Substitutions in a nanobody against a BON domain protein

Target, a BON domain protein from Symmachiella: MPGLVREDRKRNRLNSRDAEIEESVLENLRATSISFGESIACQCQDGRLVLTGTLPSYYHKQLAQEIAGQVEGVRVVINQIQVDFAKSSRPR

Starting nanobody (VHH): QVQLVESGGGLVQAGGSLRLSCAASGSISSFIMTGWYRQAPGKQRELVAAIFKNGSTLYADSVKGRFTLSRDNAKNTVYLQMNSLKPEDTAVYYCNVLAGGGYWGQGTQVTVSS

In silico complex, binder last:
């Protein structure tokens, strides 16, 4: 394999599991509510999943955390979602 | 992939009880989430109760203390025990699972008369 960039291969292998976890979390959140998919971002490093975004209630924040925590490969959820009662669902 | 069969809906007097069942096909009970949503005429579909893979549960405030969700893993079935029913609980109840994607049953009507 001498013609391939070894840095790109190593980087892809190191990041692909975390990227798969991120995709799975977002897919399951979107399957629950379209506003989850548009209002929530996540970042995963070594099974540590950080949730960010803004939701209209603590109920929604708790639901997002529960769903994310059930995804294979997630070892801990760090829930940084902010609750803003003045906002309804924000598609953007 | 996942087929869901709901049963147990019907007409009941206020204060009465019903038990809904949702039997899943072809899958194990390690789904990320299994639960019930409901939709009344002219309203949006709302989550009623959910049980997660680790066994924790979440209930809508409007049903806490009256509804109980349980899971029978041997039968691949989730139950919703609905007690102290009120006319505002009248809706079509849908079983829902998250198992790599979202899957829905056809719905079962619950009608609570005063």
């Amino acid at each position: 394999m001498p013609g391939l960039v070894r840095e790109d291969r190593k980087r892809n292998r190191l990041n692909s599991r975390d990227a798969e976890i991120e995709e799975s979390v977002l897919e399951n959140l979107r399957a629950t509510s379209i506003s989850f998919g548009e209002s929530i971002a996540c970042q995963c490093q070594d099974g540590r999943l950080v949730l960010t975004g803004t939701l209209p209630s603590y109920y929604h924040k708790q639901l997002a955390q529960e769903i994310a925590g059930q995804v294979e490969g997630v070892r801990v959820v760090i829930n940084q979602i902010q609750v803003d009662f003045a906002k309804s669902s924000r598609p953007r | 992939q996942v087929q869901l069969v709901e049963s147990g809906g019907g007409l009941v007097q206020a204060g009465g009880s019903l038990r809904l069942s949702c039997a899943a096909s072809g899958s194990i009970s390690s789904f990320i989430m299994t639960g019930w949503y409901r939709q009344a005429p002219g309203k949006q579909r709302e989550l009623v109760a959910a049980i997660f893979k680790n066994g924790s549960t979440l209930y809508a405030d409007s049903v806490k203390g009256r509804f109980t969700l349980s899971r029978d893993n041997a039968k691949n079935t989730v139950y919703l025990q609905m007690n102290s029913l009120k006319p505002e609980d009248t809706a079509v109840y849908y079983c829902n699972v998250l198992a790599g994607g979202g899957y829905w049953g056809q719905g079962t009507q619950v009608t609570v008369s005063s």

The site is mostly helical, comprising target E27, N28, A31, T32, Y59, Q62, L63, E66, I67 and Q70, with V71 and E72 in a loop. Residues are numbered sequentially along each chain, not by an antibody scheme. All structures and effects here come from computation, and none has been measured. Each mutant is compared with the parent, the best design up to that point. Substitutions are always in the nanobody.

1. Nanobody K53, in CDR2, rests against target Q70, while A99, in CDR3, has no steady contact. What does K53R/A99R do? Prediction: Computed binding goes up, and this mutant becomes the parent. R53 keeps the packing and adds a hydrogen bond to the backbone of Q70. R99 only grazes target N28, but neighbouring G100 gains a backbone hydrogen bond to it. The new bonds probably help, though neither substitution can be credited alone.

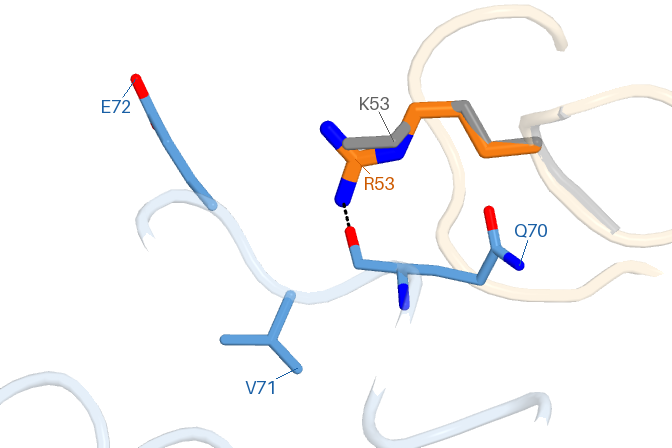
K53R beside target Q70, V71 and E72, with the old side chain in gray, the new one in orange and the target's residues in blue. Only one of the repeated predictions is pictured each time, with dashes for its possible hydrogen bonds; the text follows the consensus of the predictions, so the two can differ.

2. R53 bonds to and packs against target Q70, and CDR3 residue L98 lies on target N28, A31 and I67. How does R53L/L98R fare? Prediction: It is predicted to destabilize the complex severely, leaving no reliable pose. Leucine cannot make the arginine's hydrogen bond, and R98 would bring a charge to a largely nonpolar patch. Either could be responsible.

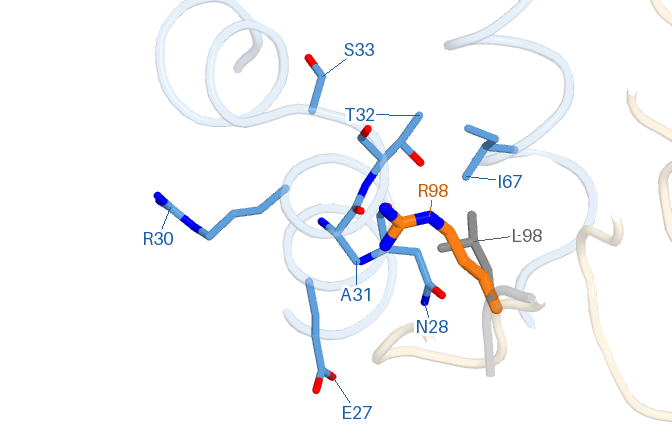
L98R overlaid on the parent's pose, near target N28, A31, T32 and I67.

3. F52, in CDR2, lies across target L63, E66 and Q70. What follows from F52P? Prediction: Computed binding falls steeply, and the nanobody cannot be placed with confidence. Proline lacks the broad aromatic surface that covers this stretch of helix, and it may also distort CDR2.

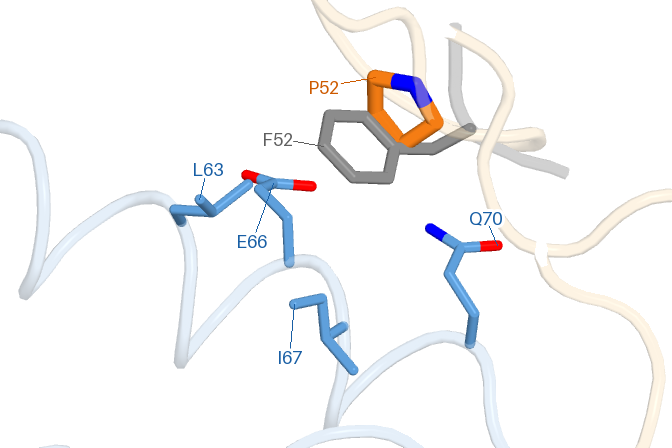
F52P with target L63, E66, I67 and Q70.

4. In CDR1, I32 contacts target I67, Q70 and V71, and M33 also meets I67. What is the effect of I32V/M33I? Prediction: The mutant badly underperforms in silico, with no dependable pose. Both residues stay hydrophobic, but valine is smaller than isoleucine, and isoleucine is shorter and stiffer than methionine. Shape seems to matter at one or both positions.

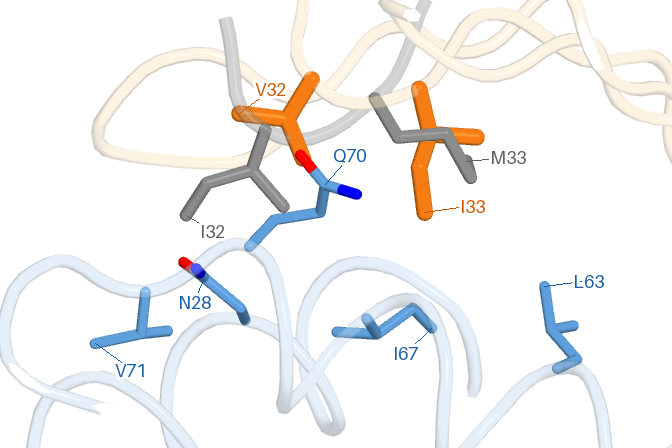
I32V/M33I with target N28, L63, I67, Q70 and V71.

5. T34, in CDR1, makes no lasting contact with the target. What happens with T34V? Prediction: It is predicted to improve binding and is carried forward. V34 makes no steady contact either, so the contacts do not explain the gain. Replacing a hydroxyl with a methyl might improve the nanobody's own packing beneath CDR1.

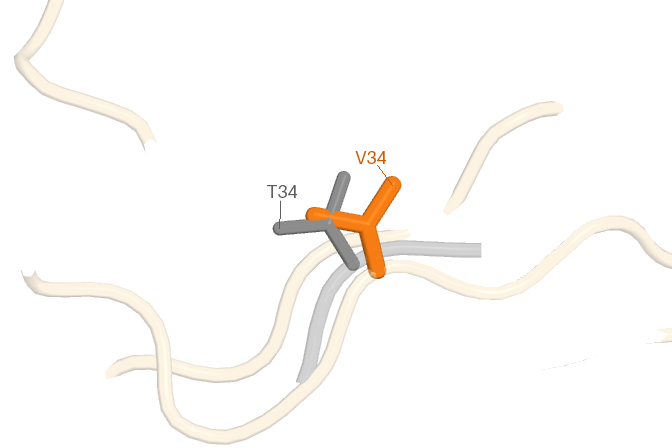
T34V, with no target residue near enough to be drawn.

6. In CDR2, N54 touches target Q70 and hydrogen-bonds to it through its backbone, while L58 packs against target Y59, Q62 and L63. How does N54D/L58N compare? Prediction: Computed binding drops sharply, and no trustworthy pose emerges. D54 would add a negative charge in the vicinity of target E66, and N58 would put a polar amide against nonpolar surface. The two effects cannot be separated here.

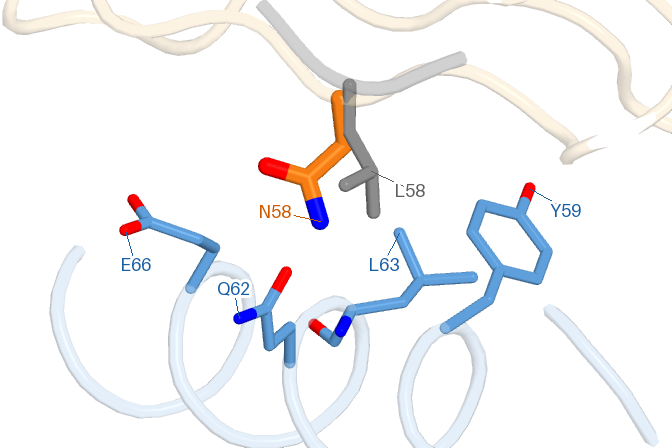
L58N with target Y59, Q62, L63 and E66.

7. The parent still has N54, with its packing and backbone bond to target Q70. What does N54S do? Prediction: Computed binding is essentially unchanged, and the parent stays. S54 keeps the backbone bond and trades the packing for another hydrogen bond to Q70, while nanobody W104 picks up contact with target S33. These changes appear to balance out.

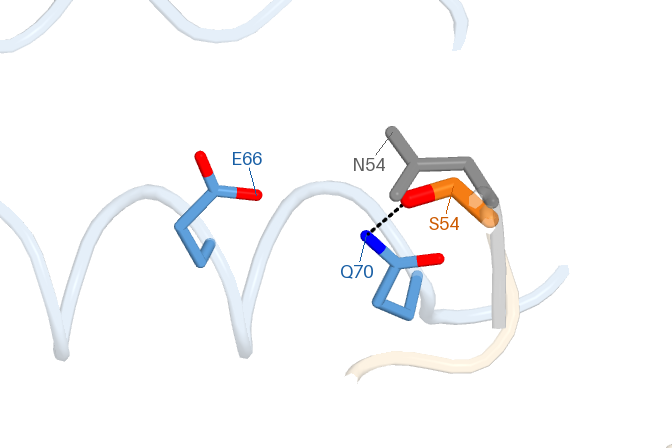
N54S with target E66 and Q70.

8. G101, in CDR3, only brushes target E27, N28 and A31. What comes of G101K? Prediction: The mutant outperforms the parent in silico and replaces it. K101 just skims A31, and nanobody L98 regains packing against N28. No salt bridge to E27 appears, so the contacts explain little. Replacing a flexible glycine may steady the loop.

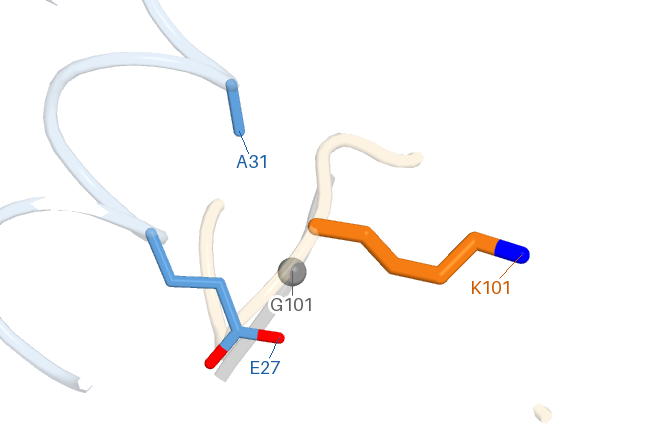
G101K with target E27 and A31.

9. The ring of F52 covers target L63, E66 and Q70. How does F52L perform? Prediction: It is predicted to impair binding greatly, and the pose becomes uncertain. Leucine is hydrophobic and does not restrict the backbone as proline does, yet it fares badly too. Together, the two mutants suggest that the size and flat shape of the ring matter.

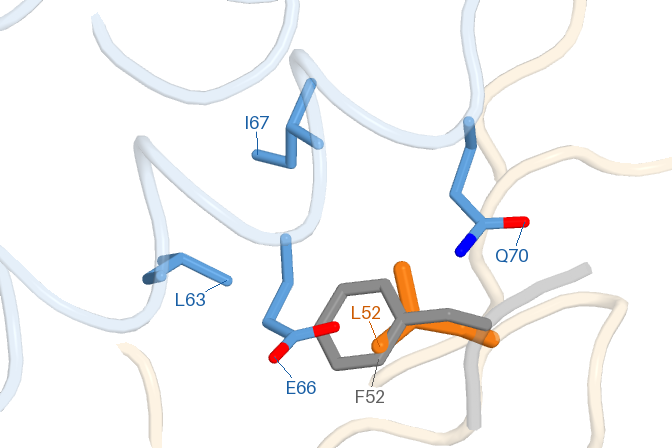
F52L with target L63, E66, I67 and Q70.

10. L58 sits against target Y59, Q62 and L63. What is the result of L58H? Prediction: The complex is predicted to be strongly destabilized. H58 retains only Q62. Nanobody F52 gains contact with target I67, but I32 loses it, R53 stops packing on Q70, and framework L47 loses a backbone hydrogen bond to Y59. A polar ring seems to suit this spot poorly and to shift the whole interface, which agrees with a role for L58N in mutant 6.

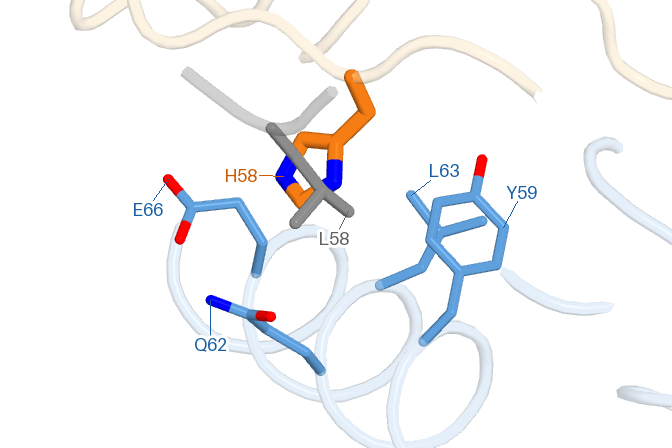
L58H with target Y59, Q62, L63 and E66.

11. I32 touches target I67, Q70 and V71, and R53 both packs on Q70 and bonds to its backbone. What does I32S/R53T do? Prediction: Computed binding goes far down, with no credible pose. Serine offers little to a hydrophobic patch, and threonine is probably too short to reach the Q70 backbone. Either loss, or both, could account for this.

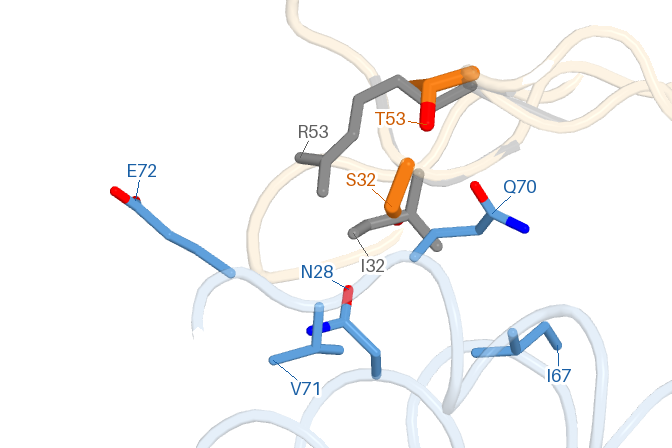
I32S/R53T overlaid on the parent's pose, near target I67, Q70, V71 and E72.

12. I32 again starts against target I67, Q70 and V71. How does I32Y fare? Prediction: It underperforms by a wide margin in silico, and no binding arrangement is modelled with confidence. This single substitution shows that position 32 is sensitive in its own right. A bulky phenol ring probably does not fit where the compact aliphatic side chain sits.

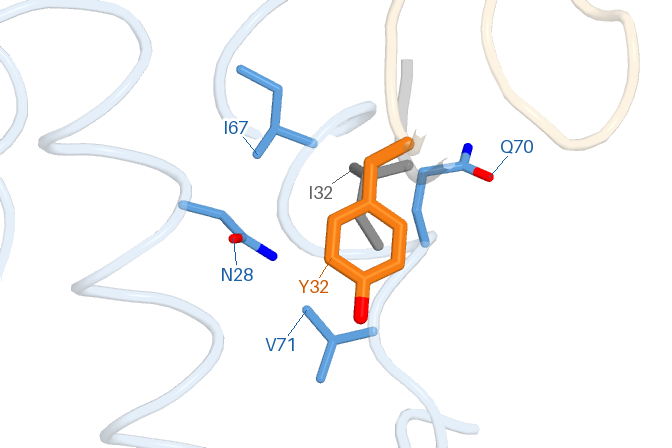
I32Y with target N28, I67, Q70 and V71.

13. M33 leans on target I67, and N54 packs on and bonds to target Q70. What follows from M33F/N54S? Prediction: The pair is predicted to impair binding heavily and yields no reliable pose. N54S was neutral on an earlier parent, so suspicion falls on M33F. A rigid ring may crowd a space that flexible methionine can follow.

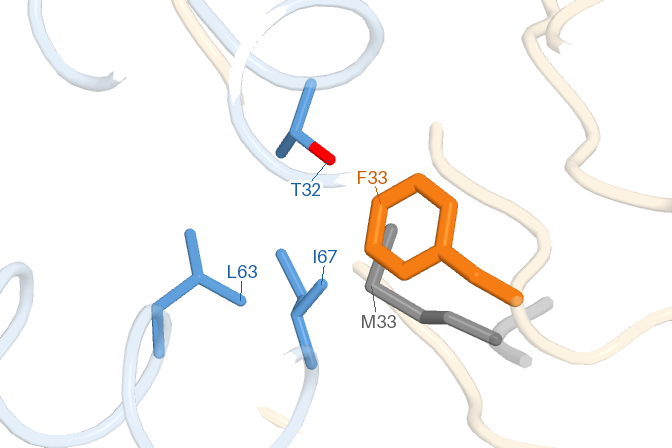
M33F with target T32, L63 and I67.

14. N54 holds target Q70 through packing and a backbone hydrogen bond. What does N54S alone do now that the parent carries K101? Prediction: Computed binding stays about level, and N54 is retained. Serine again keeps the backbone bond and adds another to Q70, so a small polar residue seems sufficient. This also points to M33F as the main cause of the loss in mutant 13.

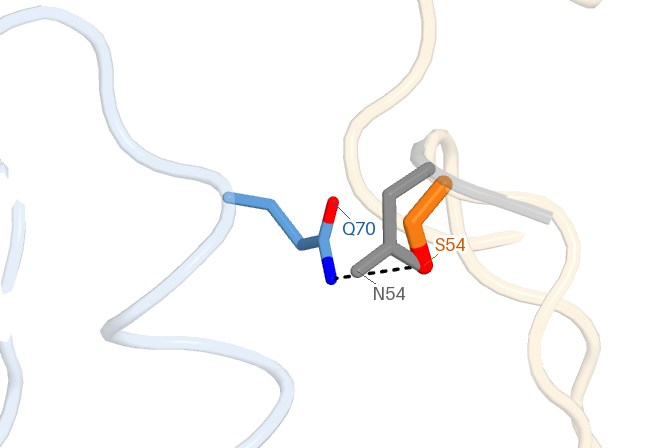
N54S beside target Q70.

15. L98 fills the space by target N28, A31 and I67. What is the effect of L98F? Prediction: A large destabilization of the complex is predicted, and the pose is left in doubt. Phenylalanine is nonpolar but bulkier than leucine. The arginine in mutant 2 is also larger, so both results are compatible with limited room here.

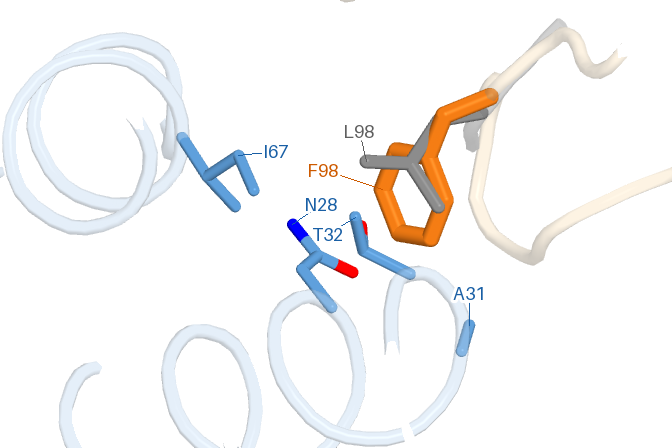
L98F with target N28, A31, T32 and I67.

16. I32 packs against target I67, Q70 and V71, whereas K101 hardly reaches target A31. How does I32N/K101L compare? Prediction: Computed binding is much lower, and no convincing pose is found. I32N is the likelier cause, since it makes a hydrophobic contact polar and every mutant changing I32 has done badly. A contribution from K101L cannot be excluded.

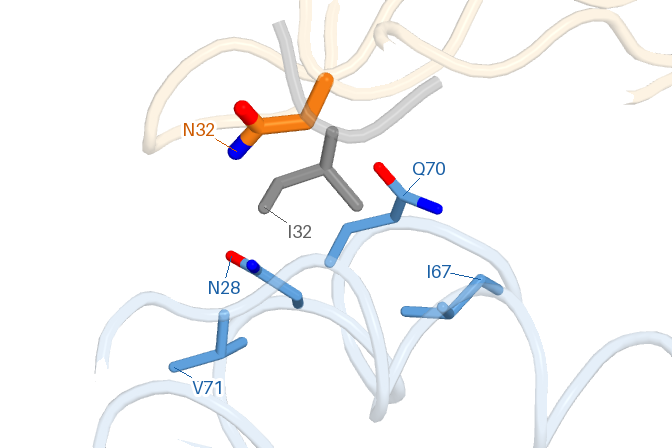
I32N with target N28, I67, Q70 and V71.

The best design overall is mutant 8, which carries T34V/K53R/A99R/G101K. It far outperforms the starting nanobody in silico, and its interface is predicted with confidence.

Final nanobody: QVQLVESGGGLVQAGGSLRLSCAASGSISSFIMVGWYRQAPGKQRELVAAIFRNGSTLYADSVKGRFTLSRDNAKNTVYLQMNSLKPEDTAVYYCNVLRGKGYWGQGTQVTVSS

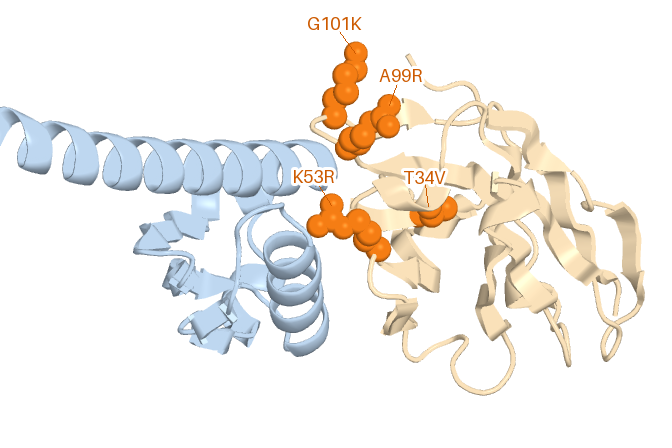
The whole final complex, with the target in pale blue, the nanobody in pale orange and the side chains that differ from the start as orange spheres.

Against this target, the predictions favor a closely fitted hydrophobic core. The nanobody should offer an aromatic ring at 52 over target L63, E66 and Q70, and leucine at 58 against Y59, Q62 and L63, with L47 alongside. Around target I67, the favored residues are isoleucine at 32, flexible methionine at 33 and leucine at 98.

Hydrogen bonds border this core. Arginine at 53 reaches the backbone of target Q70, asparagine or serine at 54 bonds to the same residue, S56 meets target E66, and the backbone of G100 meets target N28. Valine at 34 and lysine at 101 are favored despite little or no direct contact, while R99 was gained only together with R53.

The predictions argue against removing the ring at 52, placing aromatic bulk at 32, 33 or 98, and putting a polar residue at 58. Smaller or polar residues at 32, charge at 98, aspartate at 54 and shorter side chains at 53 also look unfavorable, though these were tested only in pairs.